Scientist: How does this nanobody sit on its target, a winged helix-turn-helix domain-containing protein from an Omnitrophica bacterium?

Target: MITITEIGITAGEIWHYLDDHGSATLEQLAKKTGKSRELLLMSLGWLAREGHIMLDSAEAGYKAALSGR

Starting nanobody: QVQLVESGGGLVQAGGSLRLSCAVSGRTSSIAVMGWFRQAPGKEREFVAGIDWSTGSTYVADSAKGRFTISRDNAKNSVYLQMDSLKPEDTALYYCAASDGFVAFFIGKPDYGPYWGQGTQVTVSS

Colleague: Mostly through CDR3, which lies against the target's helices from Ile4 to His16 and around Trp46 and Glu50, and reaches the target's loop residue His52. The binder's framework Phe47 and CDR2 Tyr59 also make contact. Numbering is sequential along each chain, not by an antibody scheme. All structures and binding effects here are computed, not measured.

Scientist: The first trial is Y59Q. The binder's Tyr59 rests against target Ile4 and Thr5. Does the variant lose affinity?

Colleague: Yes, predicted affinity falls sharply, so Tyr59 stays. Gln59 touches target Thr5 and Ile9 but leaves Ile4. A polar amide may suit this largely nonpolar patch poorly.

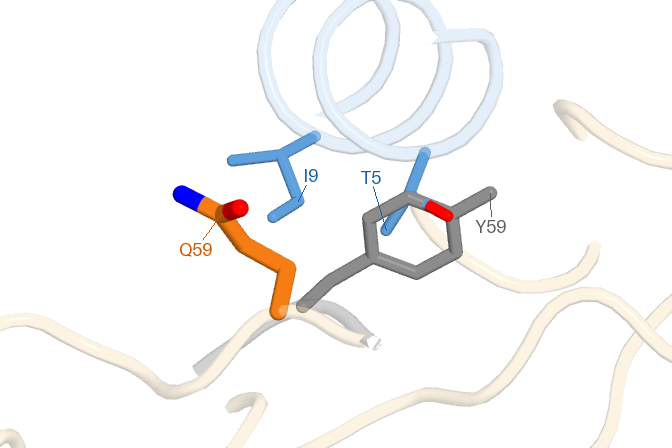
Y59Q near target Thr5 and Ile9, with the old binder laid onto the new pose, the old side chain gray, the new one orange and target residues blue. Here and below, any dashes link polar atoms that lie close in one sampled model; the description keeps to bonds found in a majority of the models.

Scientist: In CDR3, Val103 nestles among target Ala11, Trp46, Leu47 and Glu50. After V103A, does the binder attach better?

Colleague: No, it is predicted to attach less well, and valine stays. Ala103 retains a backbone hydrogen bond to target Glu50 but packs only against Leu47, probably leaving the hydrophobic pocket underfilled.

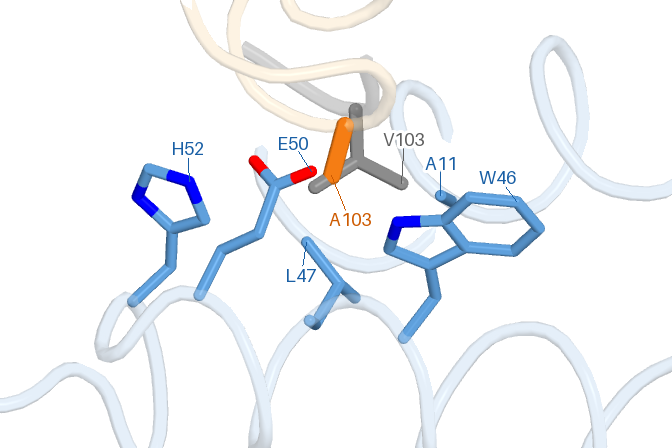
V103A beside target Ala11, Trp46, Leu47, Glu50 and His52.

Scientist: The binder's Gly101, also in CDR3, just grazes target Glu50. Would G101K be worth keeping?

Colleague: Yes, predicted binding improves, making this the best design so far. Lys101 lies along target Glu50 and hydrogen-bonds to its backbone. The gain plausibly comes from adding a side chain that can reach this surface.

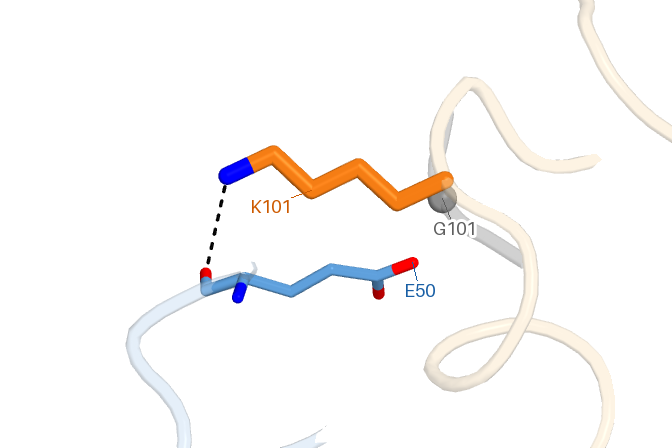
G101K beside target Glu50.

Scientist: Further along CDR3, Phe106 covers target Gly8 and Ile9. Ile107 touches target Trp15 and His52, and its backbone bonds to His16. Your call on F106H+I107H: keep, cut, or indifferent?

Colleague: Cut; predicted binding is much worse. The variant has no reliable placement on the target. Making two hydrophobic contacts more polar may be the cause, but neither replacement can be blamed individually.

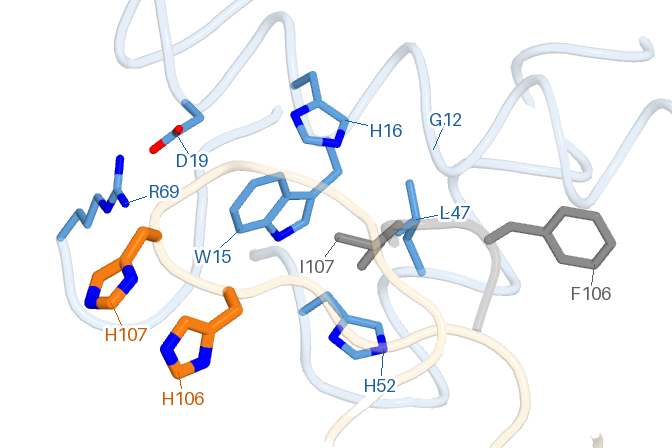
F106H+I107H laid onto the earlier design's pose, with target Gly12, Trp15, His16, Asp19, Leu47, His52 and Arg69.

Scientist: In the same loop, Ala104 bonds to target Glu50 through its backbone, while Tyr112 packs against target Trp15 and His52 and hydrogen-bonds to the latter. Would you expect A104Y+Y112L to destabilise the complex?

Colleague: Yes, the predicted destabilisation is severe, so both are dropped. No dependable binding arrangement emerges. Tyrosine might crowd position 104, and leucine cannot supply Tyr112's side-chain hydrogen bond, but the effects are inseparable here.

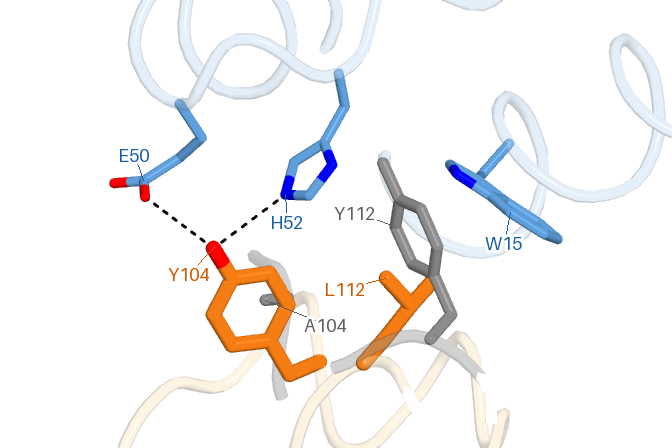
A104Y+Y112L near target Trp15, Glu50 and His52.

Scientist: Now V103A on the Lys101 design, where the valine still contacts target Ala11, Trp46, Leu47 and Glu50. How does recognition change?

Colleague: Predicted recognition worsens, and Val103 remains. Alanine keeps only the backbone bond to target Glu50. Both backgrounds suggest that valine's branched side chain matters.

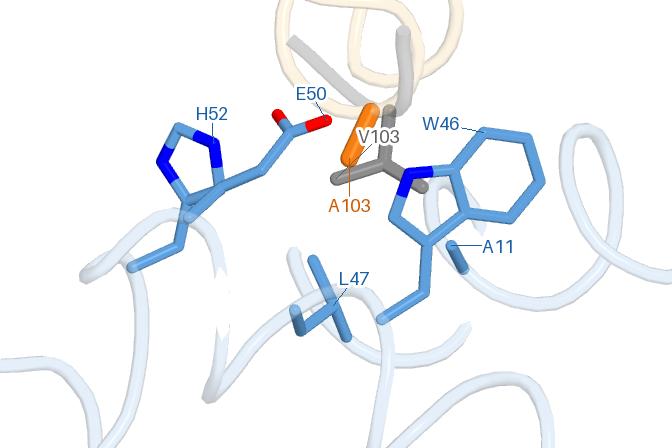
V103A with target Ala11, Trp46, Leu47, Glu50 and His52.

Scientist: F106S replaces the binder's ring over target Gly8 and Ile9. Is affinity lost?

Colleague: Yes, predicted affinity drops steeply, so phenylalanine stays. Ser106 touches target Ile9 and hydrogen-bonds to the backbone of Gly8 and Gly12. Elsewhere, binder Ser57 gains bonds to target Thr5, but binder Tyr59 and Phe102 leave target Ile4, and Lys101 loses its hydrogen bond. Glycines leave a helix face open, and a broad ring probably covers it better than serine does.

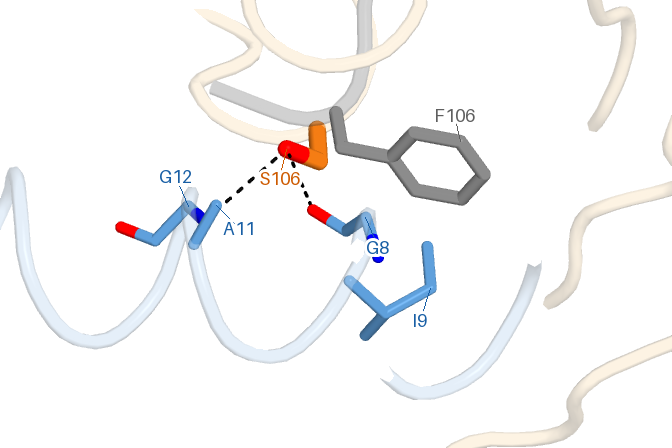
F106S beside target Gly8, Ile9, Ala11 and Gly12.

Scientist: With Y112W, in place of the tyrosine against target Trp15 and His52, does the binder attach better?

Colleague: No, far less well in the prediction, and Tyr112 is retained. The binding position becomes uncertain, so contacts cannot explain the loss. Tryptophan is bulkier and lacks the hydroxyl, and either could matter.

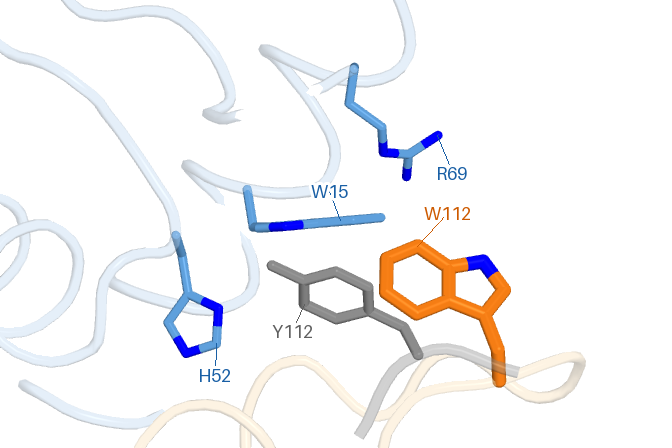
Y112W near target Trp15, His52 and Arg69.

Scientist: Y59V+K101L changes the tyrosine on target Ile4 and Thr5 and the lysine bonded to target Glu50. Is it worth adopting?

Colleague: Yes, predicted binding improves, and this becomes the best design so far. Val59 touches target Thr5 and Ile9, while Leu101 packs against Glu50 without the hydrogen bond. Binder Asp52 now reaches target Ile4, and binder Lys109 reaches target His16. Position 101 apparently needs no positive charge, though the credit cannot be divided between the replacements.

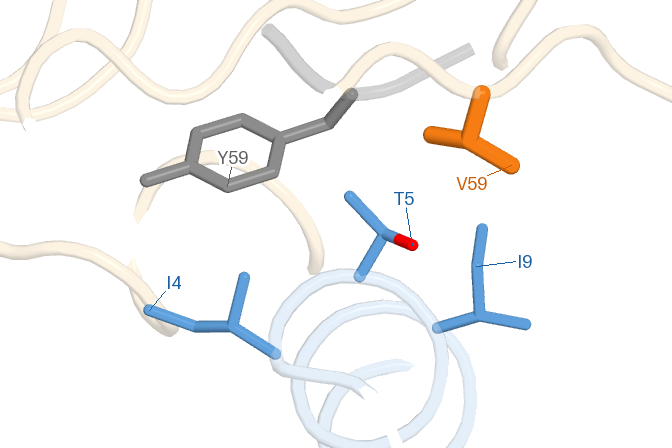
Y59V beside target Ile4, Thr5 and Ile9.

Scientist: L101G removes the side chain lying against target Glu50. Keep, cut, or indifferent?

Colleague: Cut; predicted binding worsens greatly. Glycine hardly meets target Glu50, and binder Asp52 loses target Ile4. Lost packing and a floppier CDR3 could both contribute.

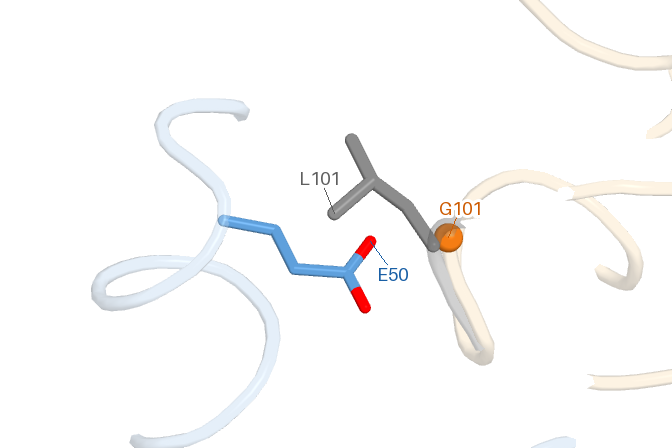
L101G beside target Glu50.

Scientist: In CDR3, Phe102 contacts target Ile4, Gly8 and Trp46, with a backbone bond to Glu50. Would F102I destabilise the complex?

Colleague: Yes, it is predicted to be less stable, so Phe102 stays. Isoleucine loses target Gly8 while keeping the rest. Binder Ser57 gains a bond to target Thr5 and binder Val103 touches target His52, but these seem not to compensate for the ring's longer reach.

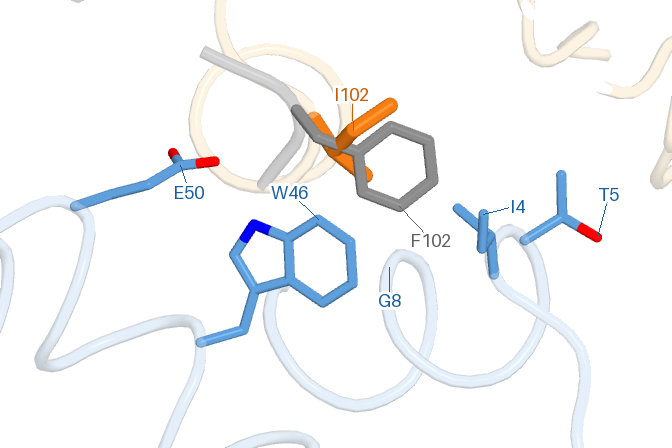
F102I among target Ile4, Thr5, Gly8, Trp46 and Glu50.

Scientist: The binder's Val59 sits against target Thr5 and Ile9. How does V59G alter recognition?

Colleague: Predicted recognition improves, giving a new best design so far. Gly59 scarcely touches either residue, but the backbone of binder Thr58 now hydrogen-bonds to target Thr5. Removing the side chain may let CDR2 settle closer to the helix.

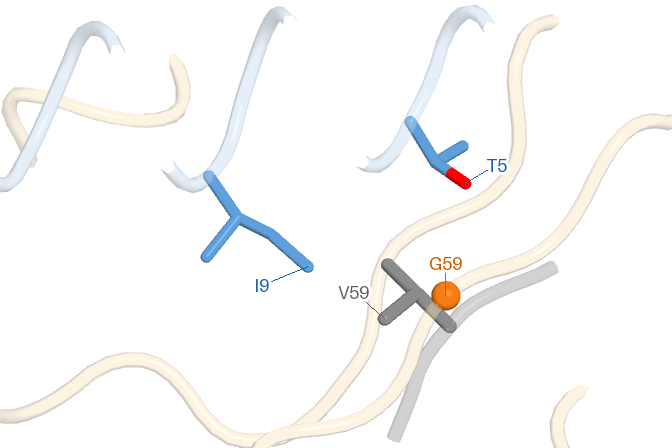
V59G beside target Thr5 and Ile9.

Scientist: L101Y puts a ring where leucine meets target Glu50. Does that cost affinity?

Colleague: No, predicted affinity is about the same, and Leu101 stays. Tyrosine also packs against target Glu50, suggesting that several shapes can provide this contact.

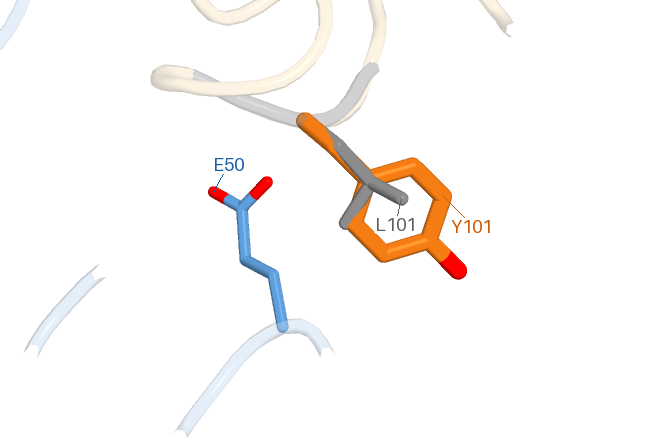
L101Y beside target Glu50.

Scientist: The binder's Gly59 only brushes target Thr5 and Ile9. Does G59N make it attach better?

Colleague: No, predicted attachment is much weaker, so glycine stays. Asn59 packs against target Ile9. As with glutamine, an amide beside this hydrophobic residue may shed water without gaining a hydrogen bond in return.

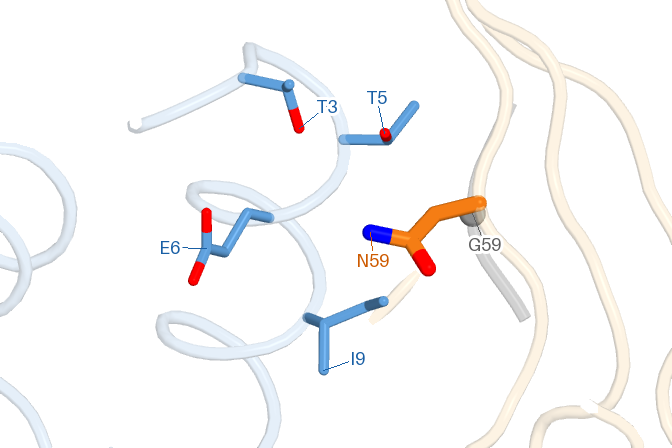
G59N near target Thr3, Thr5, Glu6 and Ile9.

Scientist: L101R+A104L alters two residues at target Glu50, one packing against it and one bonding through its backbone. Is the pair worth keeping?

Colleague: No, predicted binding declines. Arg101 hydrogen-bonds to the backbone of target Glu50 but gives up the packing. Leu104 keeps its backbone bond and touches target His52, while binder Tyr112 loses both its packing and its bond there. Leucine may displace the tyrosine, though arginine could share the blame.

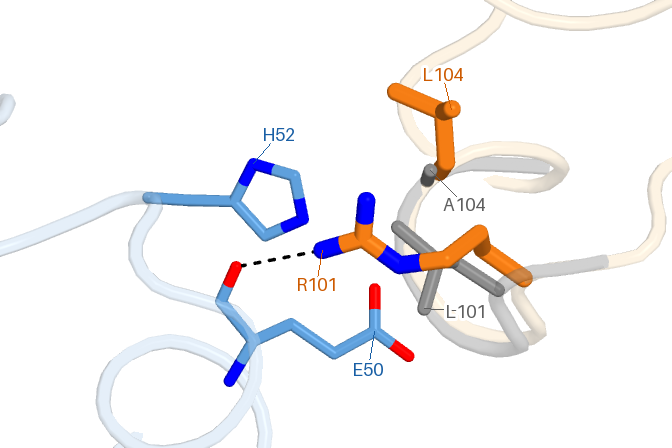
L101R+A104L near target Glu50 and His52.

Scientist: G59M+F102A changes the glycine near target Thr5 and Ile9 and the ring on target Ile4, Gly8 and Trp46. Your call?

Colleague: Cut; predicted binding is far worse, with no trustworthy placement on the target. Methionine may obstruct CDR2's approach and alanine may leave a cavity, but this trial cannot distinguish them.

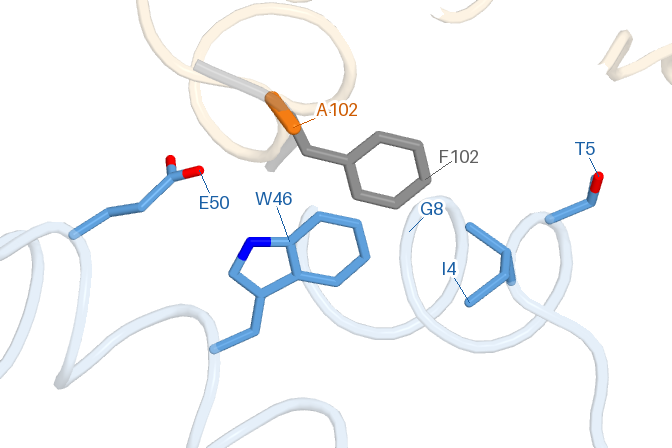
F102A among target Ile4, Thr5, Gly8, Trp46 and Glu50.

Scientist: Which design is best overall?

Colleague: The one carrying Y59G+G101L relative to the start. It is predicted to bind far better, with a confidently modelled interface.

Final nanobody: QVQLVESGGGLVQAGGSLRLSCAVSGRTSSIAVMGWFRQAPGKEREFVAGIDWSTGSTGVADSAKGRFTISRDNAKNSVYLQMDSLKPEDTALYYCAASDLFVAFFIGKPDYGPYWGQGTQVTVSS

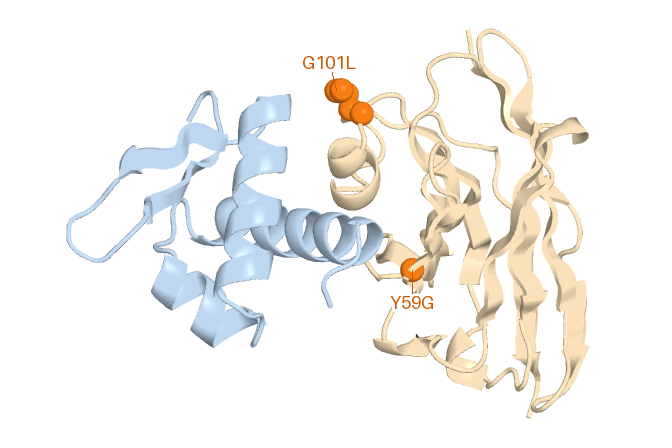
The final complex, with the target pale blue, the binder pale orange and side chains that differ from the start as orange spheres.

Scientist: So what does this target want from a binder?

Colleague: The predictions favor a hydrophobic CDR3 against its helices: aromatic Phe102 and Phe106 around target Gly8, Val103 in the pocket by target Trp46 and Leu47, and Ile107 on target Trp15. The binder's backbone at 102 to 104 bonds to target Glu50, and Tyr112 bonds to target His52. Position 101 favors a substantial side chain, such as leucine or tyrosine, against target Glu50. Position 59 favors glycine, with binder Thr58 bonding to target Thr5.

They argue against amides at 59, glycine at 101, shrinking 102, 103 or 106, and tryptophan at 112. Bulk at 104 and histidine at 107 are also suspect, though each appears only alongside another replacement.